Mutating a nanobody against ribonuclease VapC

Target, bacterial ribonuclease VapC: MFDTDVLIWALRGNQRSAKTIDGAESLEVSIINYMELLQGGRNKNERHMIRAFLGDLGFNILPLSENIGHRAGIYMEQYSLKAELGIADALIAATAVERGLLLCTGNAKHYRNIEGVSLQVFRP

Starting nanobody: QVQLQESGGGLVQPGGSLRLSCAASGTNIMIKLMGWYRQAPGKERELVASIGVLGDTKYAESVEGRFTISRDNVKNTLYLQMNSLKPEDTAMYYCRDIISDSWGQGTQVTVSS

Backbone model:
């Protein structure tokens, strides 16, 4: 599962992110990652190109579930102060854990101590 | 089936200019991370220029300021404008869809006096 920062690097032409995506067995993002990418789009054309990029590569956009919402709530109770865990990061981490997926991220600091999260650290 | 076809190479004198084209079929280059690579005799392929989905460009230090990557949505074609050409720019030039690892067959650029 790919975090938002990795996908931004790929959209902007980063070679290491391109290799990481090409080497992945499966291409997943959470709905939260998808919404963050769209929010970063400055106009309708950029948002269209972001959607088309994900669609062309065959990315699977993983929805939220009751279990993901519950787990993210527990993560916020446990980690929001010490790890500075935001709501988006809690939902992303919970999605990865509930789906049994490795989380590829360049922002490992917020996830490193979260119970059940398996990380692939990305460096651009 | 994706096909990338380079053209526009040739023989040019130092200081001259060339415009390479990469016509694409079976894919939409506007939603791809695209690049130009080159391979000089006895050397490995190297990235010359790339263009991201959102239009961000990147250049090798050896060509920055002299080469310009661009694309045409209507023609589905990637371009490399090469100005102030030098003998060290002599190479086979390749167009690539970087994520899918799809390559063109290449076009030769020769810069000699």
């Amino acid at each position: 599962m790919f975090d938002t920062d990795v996908l931004i690097w790929a959209l902007r032409g980063n070679q290491r992110s391109a290799k990481t995506i090409d080497g992945a067995e499966s291409l997943e993002v959470s709905i939260i990652n998808y919404m963050e990418l769209l929010q970063g789009g400055r106009n309708k054309n950029e948002r269209h190109m972001i959607r088309a990029f994900l669609g062309d590569l065959g990315f699977n956009i993983l929805p939220l579930s009751e279990n993901i919402g519950h787990r993210a709530g527990i993560y916020m109770e446990q980690y929001s102060l010490k790890a500075e865990l935001g709501i988006a990061d809690a939902l992303i981490a919970a999605t990865a854990v509930e789906r049994g997926l490795l989380l590829c991220t360049g922002n490992a600091k917020h996830y490193r101590n979260i119970e059940g999260v398996s990380l692939q650290v990305f460096r651009p | 089936q994706v096909q990338l076809q380079e053209s526009g190479g040739g023989l040019v004198q130092p200081g001259g200019s060339l415009r390479l084209s990469c016509a694409a079929s079976g894919t939409n280059i506007m939603i791809k991370l695209m690049g130009w690579y080159r391979q000089a005799p006895g050397k490995e392929r190297e990235l010359v220029a790339s263009i991201g989905v959102l239009g961000d460009t990147k250049y090798a230090e050896s060509v920055e300021g002299r080469f310009t990557i661009s694309r045409d949505n209507v023609k589905n074609t990637l371009y490399l404008q090469m100005n102030s050409l030098k003998p060290e720019d002599t190479a086979m030039y390749y167009c690539r869809d970087i994520i899918s690892d799809s390559w063109g067959q290449g076009t030769q650029v020769t810069v000699s006096s």

The site is mostly helical. It includes the target's hydrophobic Leu11, Met49 and Phe53, polar Gln15, and charged Arg12, Glu46 and Asp56, with Gly13 in a loop. The nanobody meets it with all three CDR loops and a little framework. Numbering is sequential along each chain, and every mutation is in the nanobody. All structures and binding effects here are computed, not measured.

1. Problem: Gly52, in CDR2, only grazes the target's Leu11, Arg12 and Gly13. What does G52A do to predicted affinity? Solution: It raises it, and G52A is carried forward. The new alanine packs against target Arg12, probably filling a small gap, and may also stiffen the loop. Elsewhere, the binder gains contacts with target Arg12, Gln15 and Asp22, while its Leu47 leaves Gln15 and its Ile99 leaves Phe53 and Leu57.

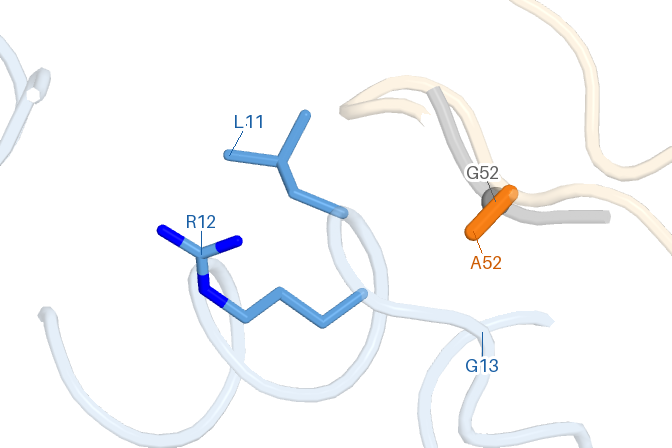
G52A beside Leu11, Arg12 and Gly13, with the old side chain gray, the new one orange and target residues blue. Dashes in these pictures mark polar contacts in a single prediction; the text counts only contacts that most of the models share.

2. Problem: Leu54, in CDR2, packs against target Leu11, Arg12 and Glu46, and forms a backbone hydrogen bond with Leu11. Does L54D leave predicted binding better or worse than the running best? Solution: Far worse. The variant cannot be placed reliably on the target. Aspartate likely gives up hydrophobic packing while bringing a negative charge near target Glu46.

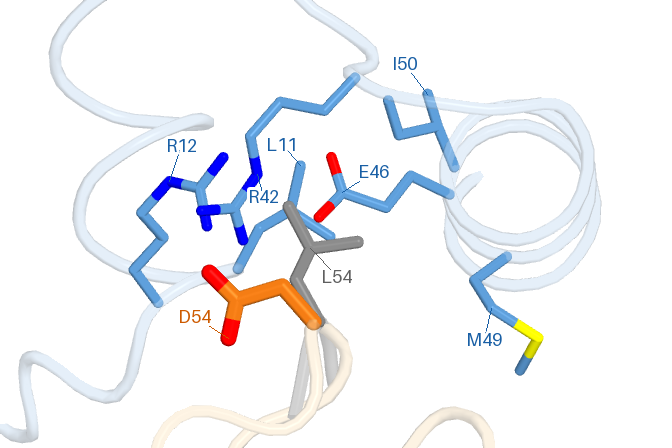
L54D laid onto the earlier design's pose, near target Leu11, Arg12 and Glu46.

3. Problem: Val53, in CDR2, rests on target Leu11, Met49 and Phe53, and also bonds backbone to backbone with Leu11. Does V53M compromise predicted binding? Solution: Yes, it does. Methionine keeps the hydrogen bond and reaches target Ala10, but loses Met49. A long, flexible chain probably fits this hydrophobic patch less snugly than compact valine.

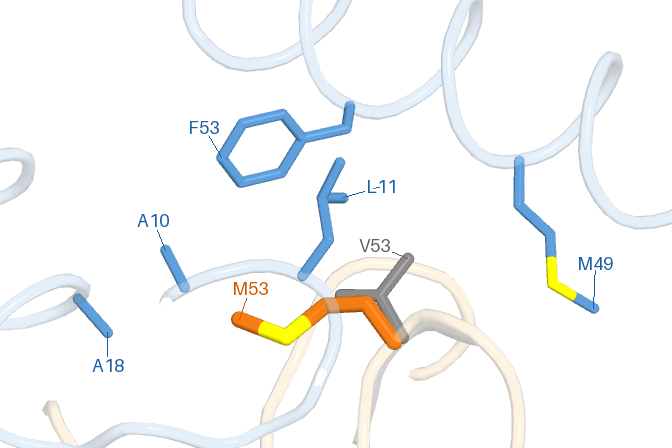
V53M among target Ala10, Leu11, Met49 and Phe53.

4. Problem: Starting again from Val53, on target Leu11, Met49 and Phe53, is the V53W variant predicted to outperform the running best? Solution: No, it underperforms badly. Tryptophan keeps the backbone bond and adds target Ala10 and Ala18, but it too loses Met49. The ring is probably too bulky, so touching more residues brings no benefit.

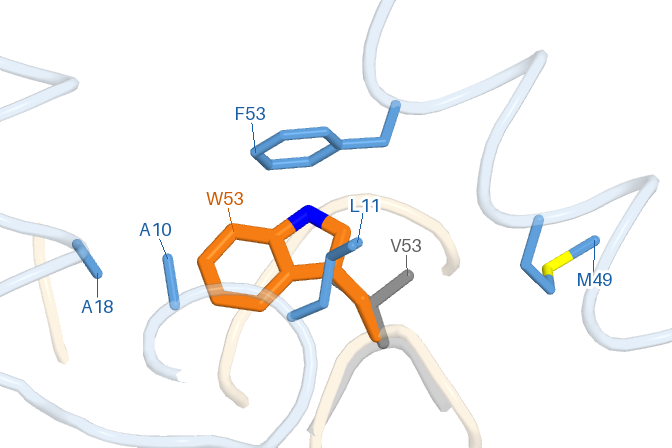
V53W with target Ala10, Leu11, Ala18, Met49 and Phe53.

5. Problem: Leu54 lies against target Leu11, Arg12 and Glu46. What does L54Y do to modelled affinity? Solution: It lowers it sharply, and no trustworthy bound arrangement emerges. A rigid ring tipped with a hydroxyl may be both too long and too polar for the space leucine occupies.

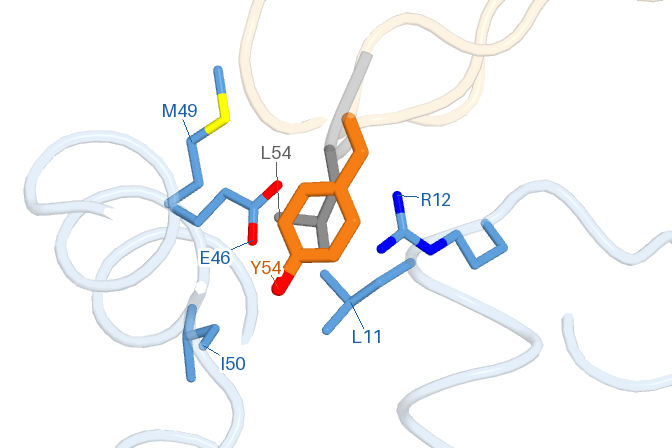
L54Y near target Leu11, Arg12, Glu46 and Ile50.

6. Problem: The binder's Asp56, in CDR2, packs against target Arg12 and forms a salt bridge with it. Is the binder expected to bind better or worse with D56I? Solution: Much worse. Isoleucine still touches Arg12 but cannot pair with its charge, which is the likely cause. The binder's Leu54 also loses contact with that arginine.

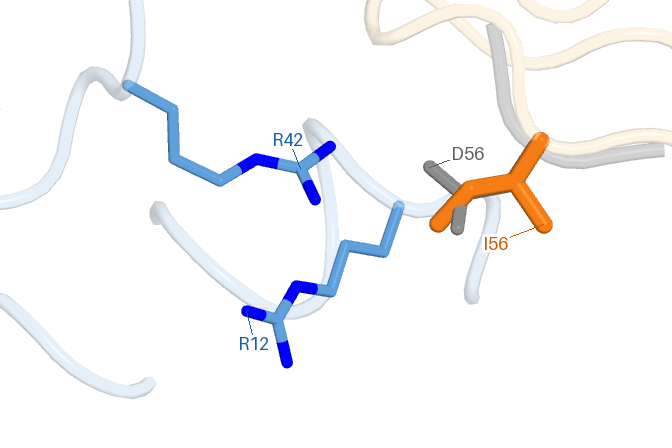
D56I with target Arg12 and Arg42.

7. Problem: Ile31, in CDR1, packs against the target's Met49, Ala52, Phe53 and Asp56. Does I31D compromise computed binding? Solution: Yes, severely. Aspartate packs only on target Ala52 and sits close to the like charge of target Asp56. Lost packing and repulsion probably both matter. Other contacts shift too, with the binder's Leu33 and Ile98 leaving target Gln15.

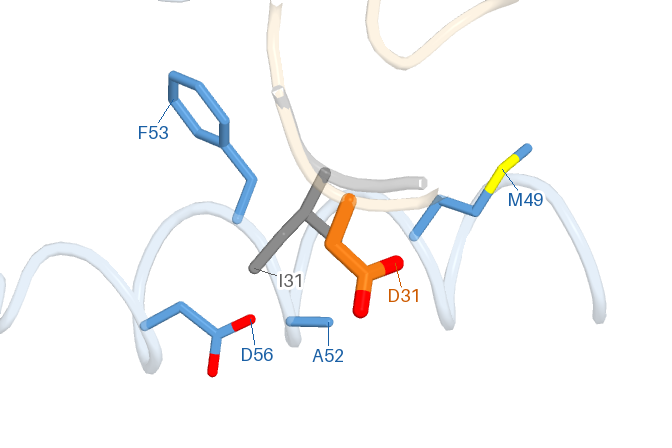
I31D beside target Met49, Ala52, Phe53 and Asp56.

8. Problem: Leu54 has target Leu11, Arg12 and Glu46 as its partners. Does the L54K variant outperform the running best in predicted binding? Solution: No, it falls far short, and its position on the target is uncertain. Lysine could in principle pair with Glu46, but Arg12 is also close. With aspartate failing too, this spot seems to resist either charge.

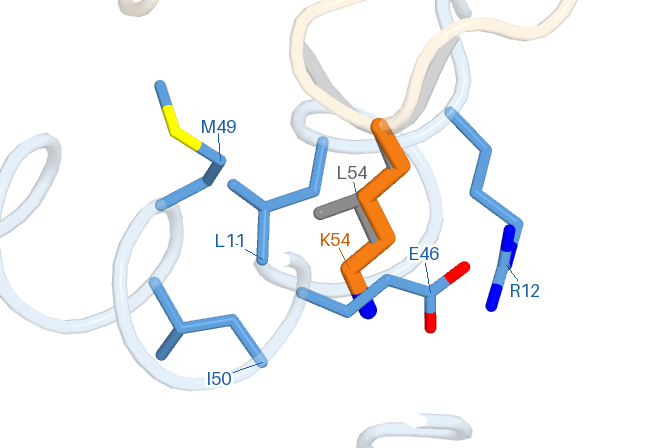
L54K laid onto the earlier design's pose, near target Leu11, Arg12 and Glu46.

9. Problem: Leu54 offers a wholly nonpolar side chain to target Leu11, Arg12 and Glu46. What does L54H do to predicted affinity? Solution: It lowers it greatly, again without a dependable model of the complex. Histidine is smaller than tyrosine and often uncharged, which suggests that polarity is a problem as well as bulk or charge.

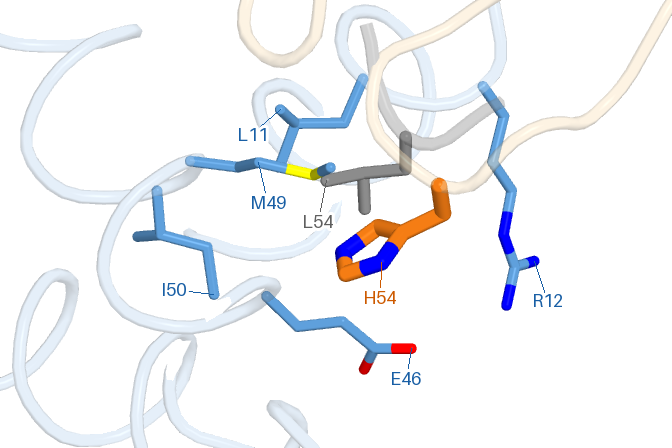
L54H near target Leu11, Arg12, Glu46 and Met49.

10. Problem: Leu33, in CDR1, packs against target Gly13 and Gln15. Does L33V leave modelled binding better or worse than the running best? Solution: Far worse. Valine keeps Gly13 but loses Gln15. It is hydrophobic like leucine, yet apparently too short to span both.

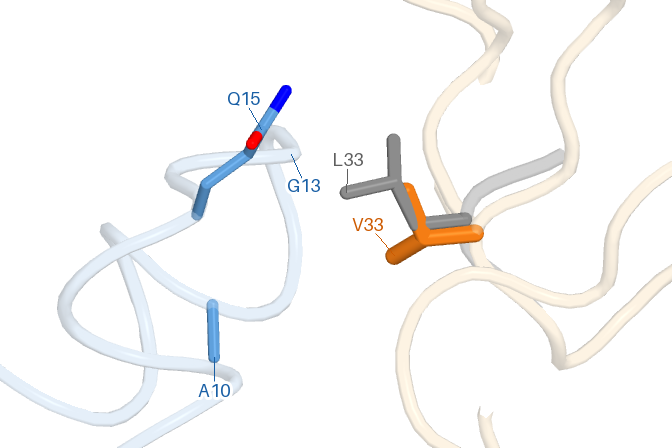
L33V with target Ala10, Gly13 and Gln15.

11. Problem: The binder's Asp56 pairs with target Arg12. Does D56E compromise predicted binding? Solution: No, binding is intact and about equal, so the running best keeps aspartate. Glutamate preserves both the packing and the salt bridge. The flexible arginine can probably accommodate either length of acid.

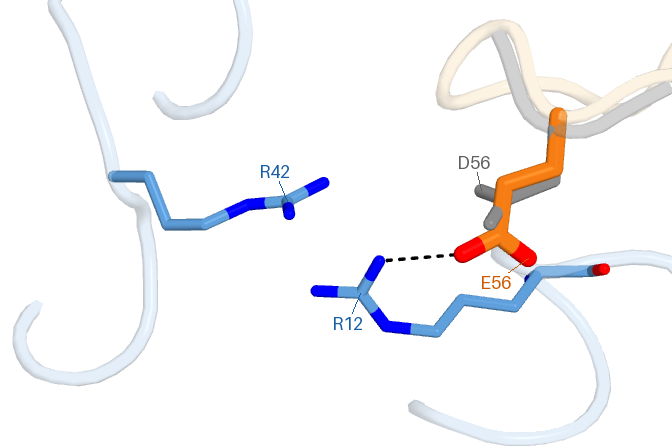
D56E with target Arg12 and Arg42.

12. Problem: Given that same salt bridge from binder Asp56 to target Arg12, is the D56S variant expected to outperform the running best? Solution: No, it underperforms by a wide margin and has no reliable placement. Serine is polar but short and neutral, so hydrogen bonding alone seems unable to replace the charge.

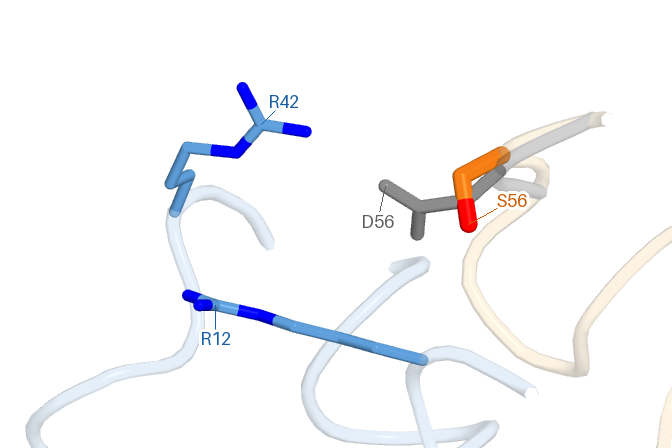
D56S near target Arg12 and Arg42.

13. Problem: Leu33 spans target Gly13 and Gln15. What does L33M do to computed affinity? Solution: Nothing meaningful; affinity holds steady and leucine stays. Methionine keeps both contacts. Set beside valine, this suggests that reach matters more here than exact shape.

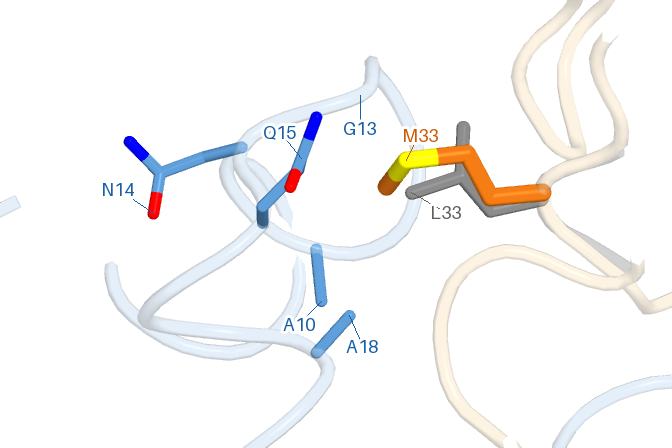
L33M beside target Gly13, Asn14 and Gln15.

14. Problem: Ile99, in CDR3, packs against target Ala18 and Asp22. Does I99T leave predicted binding better or worse than the running best? Solution: Better, so I99T joins G52A in the running best. Threonine touches the same residues, and the contacts do not explain the gain. A smaller, more polar side chain may simply be more comfortable beside a carboxylate.

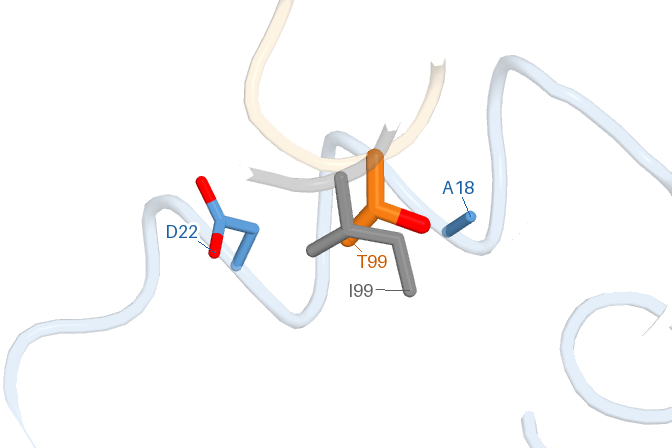
I99T with target Ala18 and Asp22.

15. Problem: Leu54 still contacts target Leu11, Arg12 and Glu46. Does L54F compromise modelled binding? Solution: Yes, though less drastically than the polar and charged replacements. Phenylalanine keeps leucine's contacts, including the backbone bond, and adds target Met49 and Ile50. However, the binder's Val53 loses Met49 and its Asp56 stops packing on Arg12. The ring seems to offer suitable chemistry while crowding its neighbors.

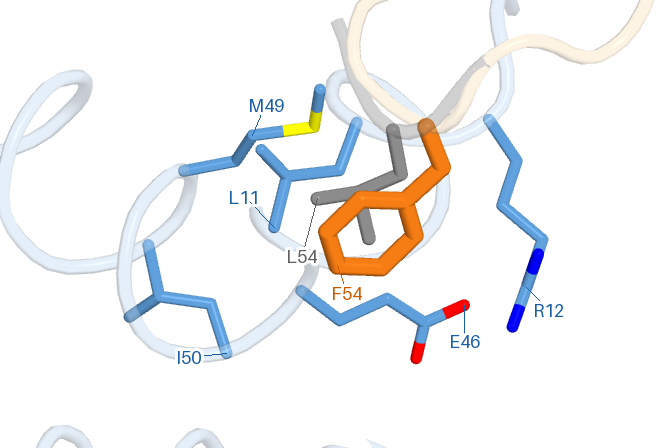
L54F among target Leu11, Arg12, Glu46, Met49 and Ile50.

16. Problem: The binder's Asp56 meets target Arg12 through both packing and charge. Is the D56W variant predicted to outperform the running best? Solution: No, it underperforms. Tryptophan packs on Arg12 without a salt bridge, and the binder's Leu54 loses its contact there. The setback is milder than with isoleucine or serine, perhaps because an aromatic face partly compensates by lying against arginine.

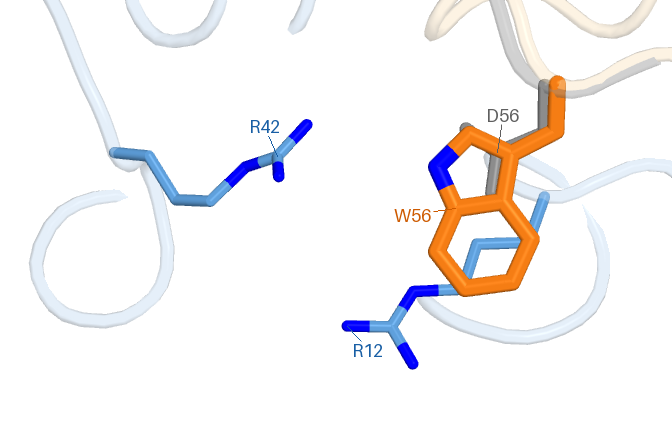
D56W with target Arg12 and Arg42.

17. Problem: In the running best, Ile31 packs against the target's Ala52, Phe53, Asp56 and Leu57. What does I31Y do to predicted affinity? Solution: It raises it, and I31Y is kept. Tyrosine lets go of Leu57 but retains the rest and hydrogen-bonds to target Asp56, a bond the binder's Asn28 gives up. Combining packing with a hydrogen-bond donor probably suits this partly hydrophobic, partly acidic surface. In CDR2, Leu54 gains target Ile50, Val53 loses target Met49, and the binder's Asp56 comes near the like-charged target Glu46.

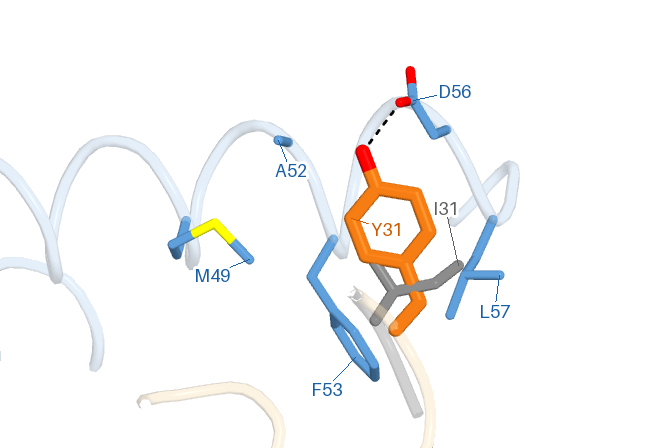
I31Y with target Ala52, Phe53, Asp56 and Leu57.

The best design overall is I31Y/G52A/I99T, which has a confidently modelled interface and is predicted to bind far better than the starting nanobody.

Final sequence: QVQLQESGGGLVQPGGSLRLSCAASGTNIMYKLMGWYRQAPGKERELVASIAVLGDTKYAESVEGRFTISRDNVKNTLYLQMNSLKPEDTAMYYCRDITSDSWGQGTQVTVSS

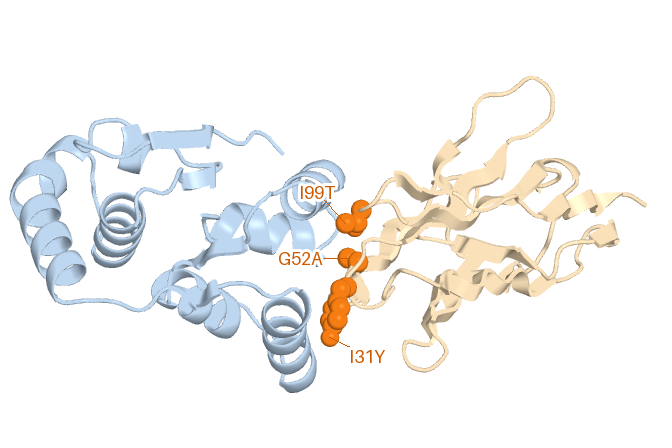
The final complex, with the target pale blue, the binder pale orange and side chains that differ from the start as orange spheres.

The predictions favor a closely fitted CDR2 around the target's Leu11 and Arg12. Binder positions 53 and 54 both form backbone hydrogen bonds with Leu11 and need hydrophobic side chains of modest size, with valine and leucine the best of those tried. Alanine is preferred to glycine at 52. Position 56 needs an acid, either aspartate or glutamate, to pair with target Arg12; in the final model its aspartate also pairs with target Arg42.

Around that core, the predictions favor tyrosine at binder position 31, against the target's Ala52, Phe53 and Asp56. Position 33 needs the reach of leucine or methionine to cover target Gly13 and Gln15, and threonine is preferred to isoleucine at 99, beside target Ala18 and Asp22. The binder's Met30, Lys32 and Ile98 also touch the target but are untested. The changes to avoid are larger side chains at 53, polar, charged or aromatic ones at 54, loss of the negative charge at 56, a short side chain at 33, and an acid at 31 facing the target's own Asp56.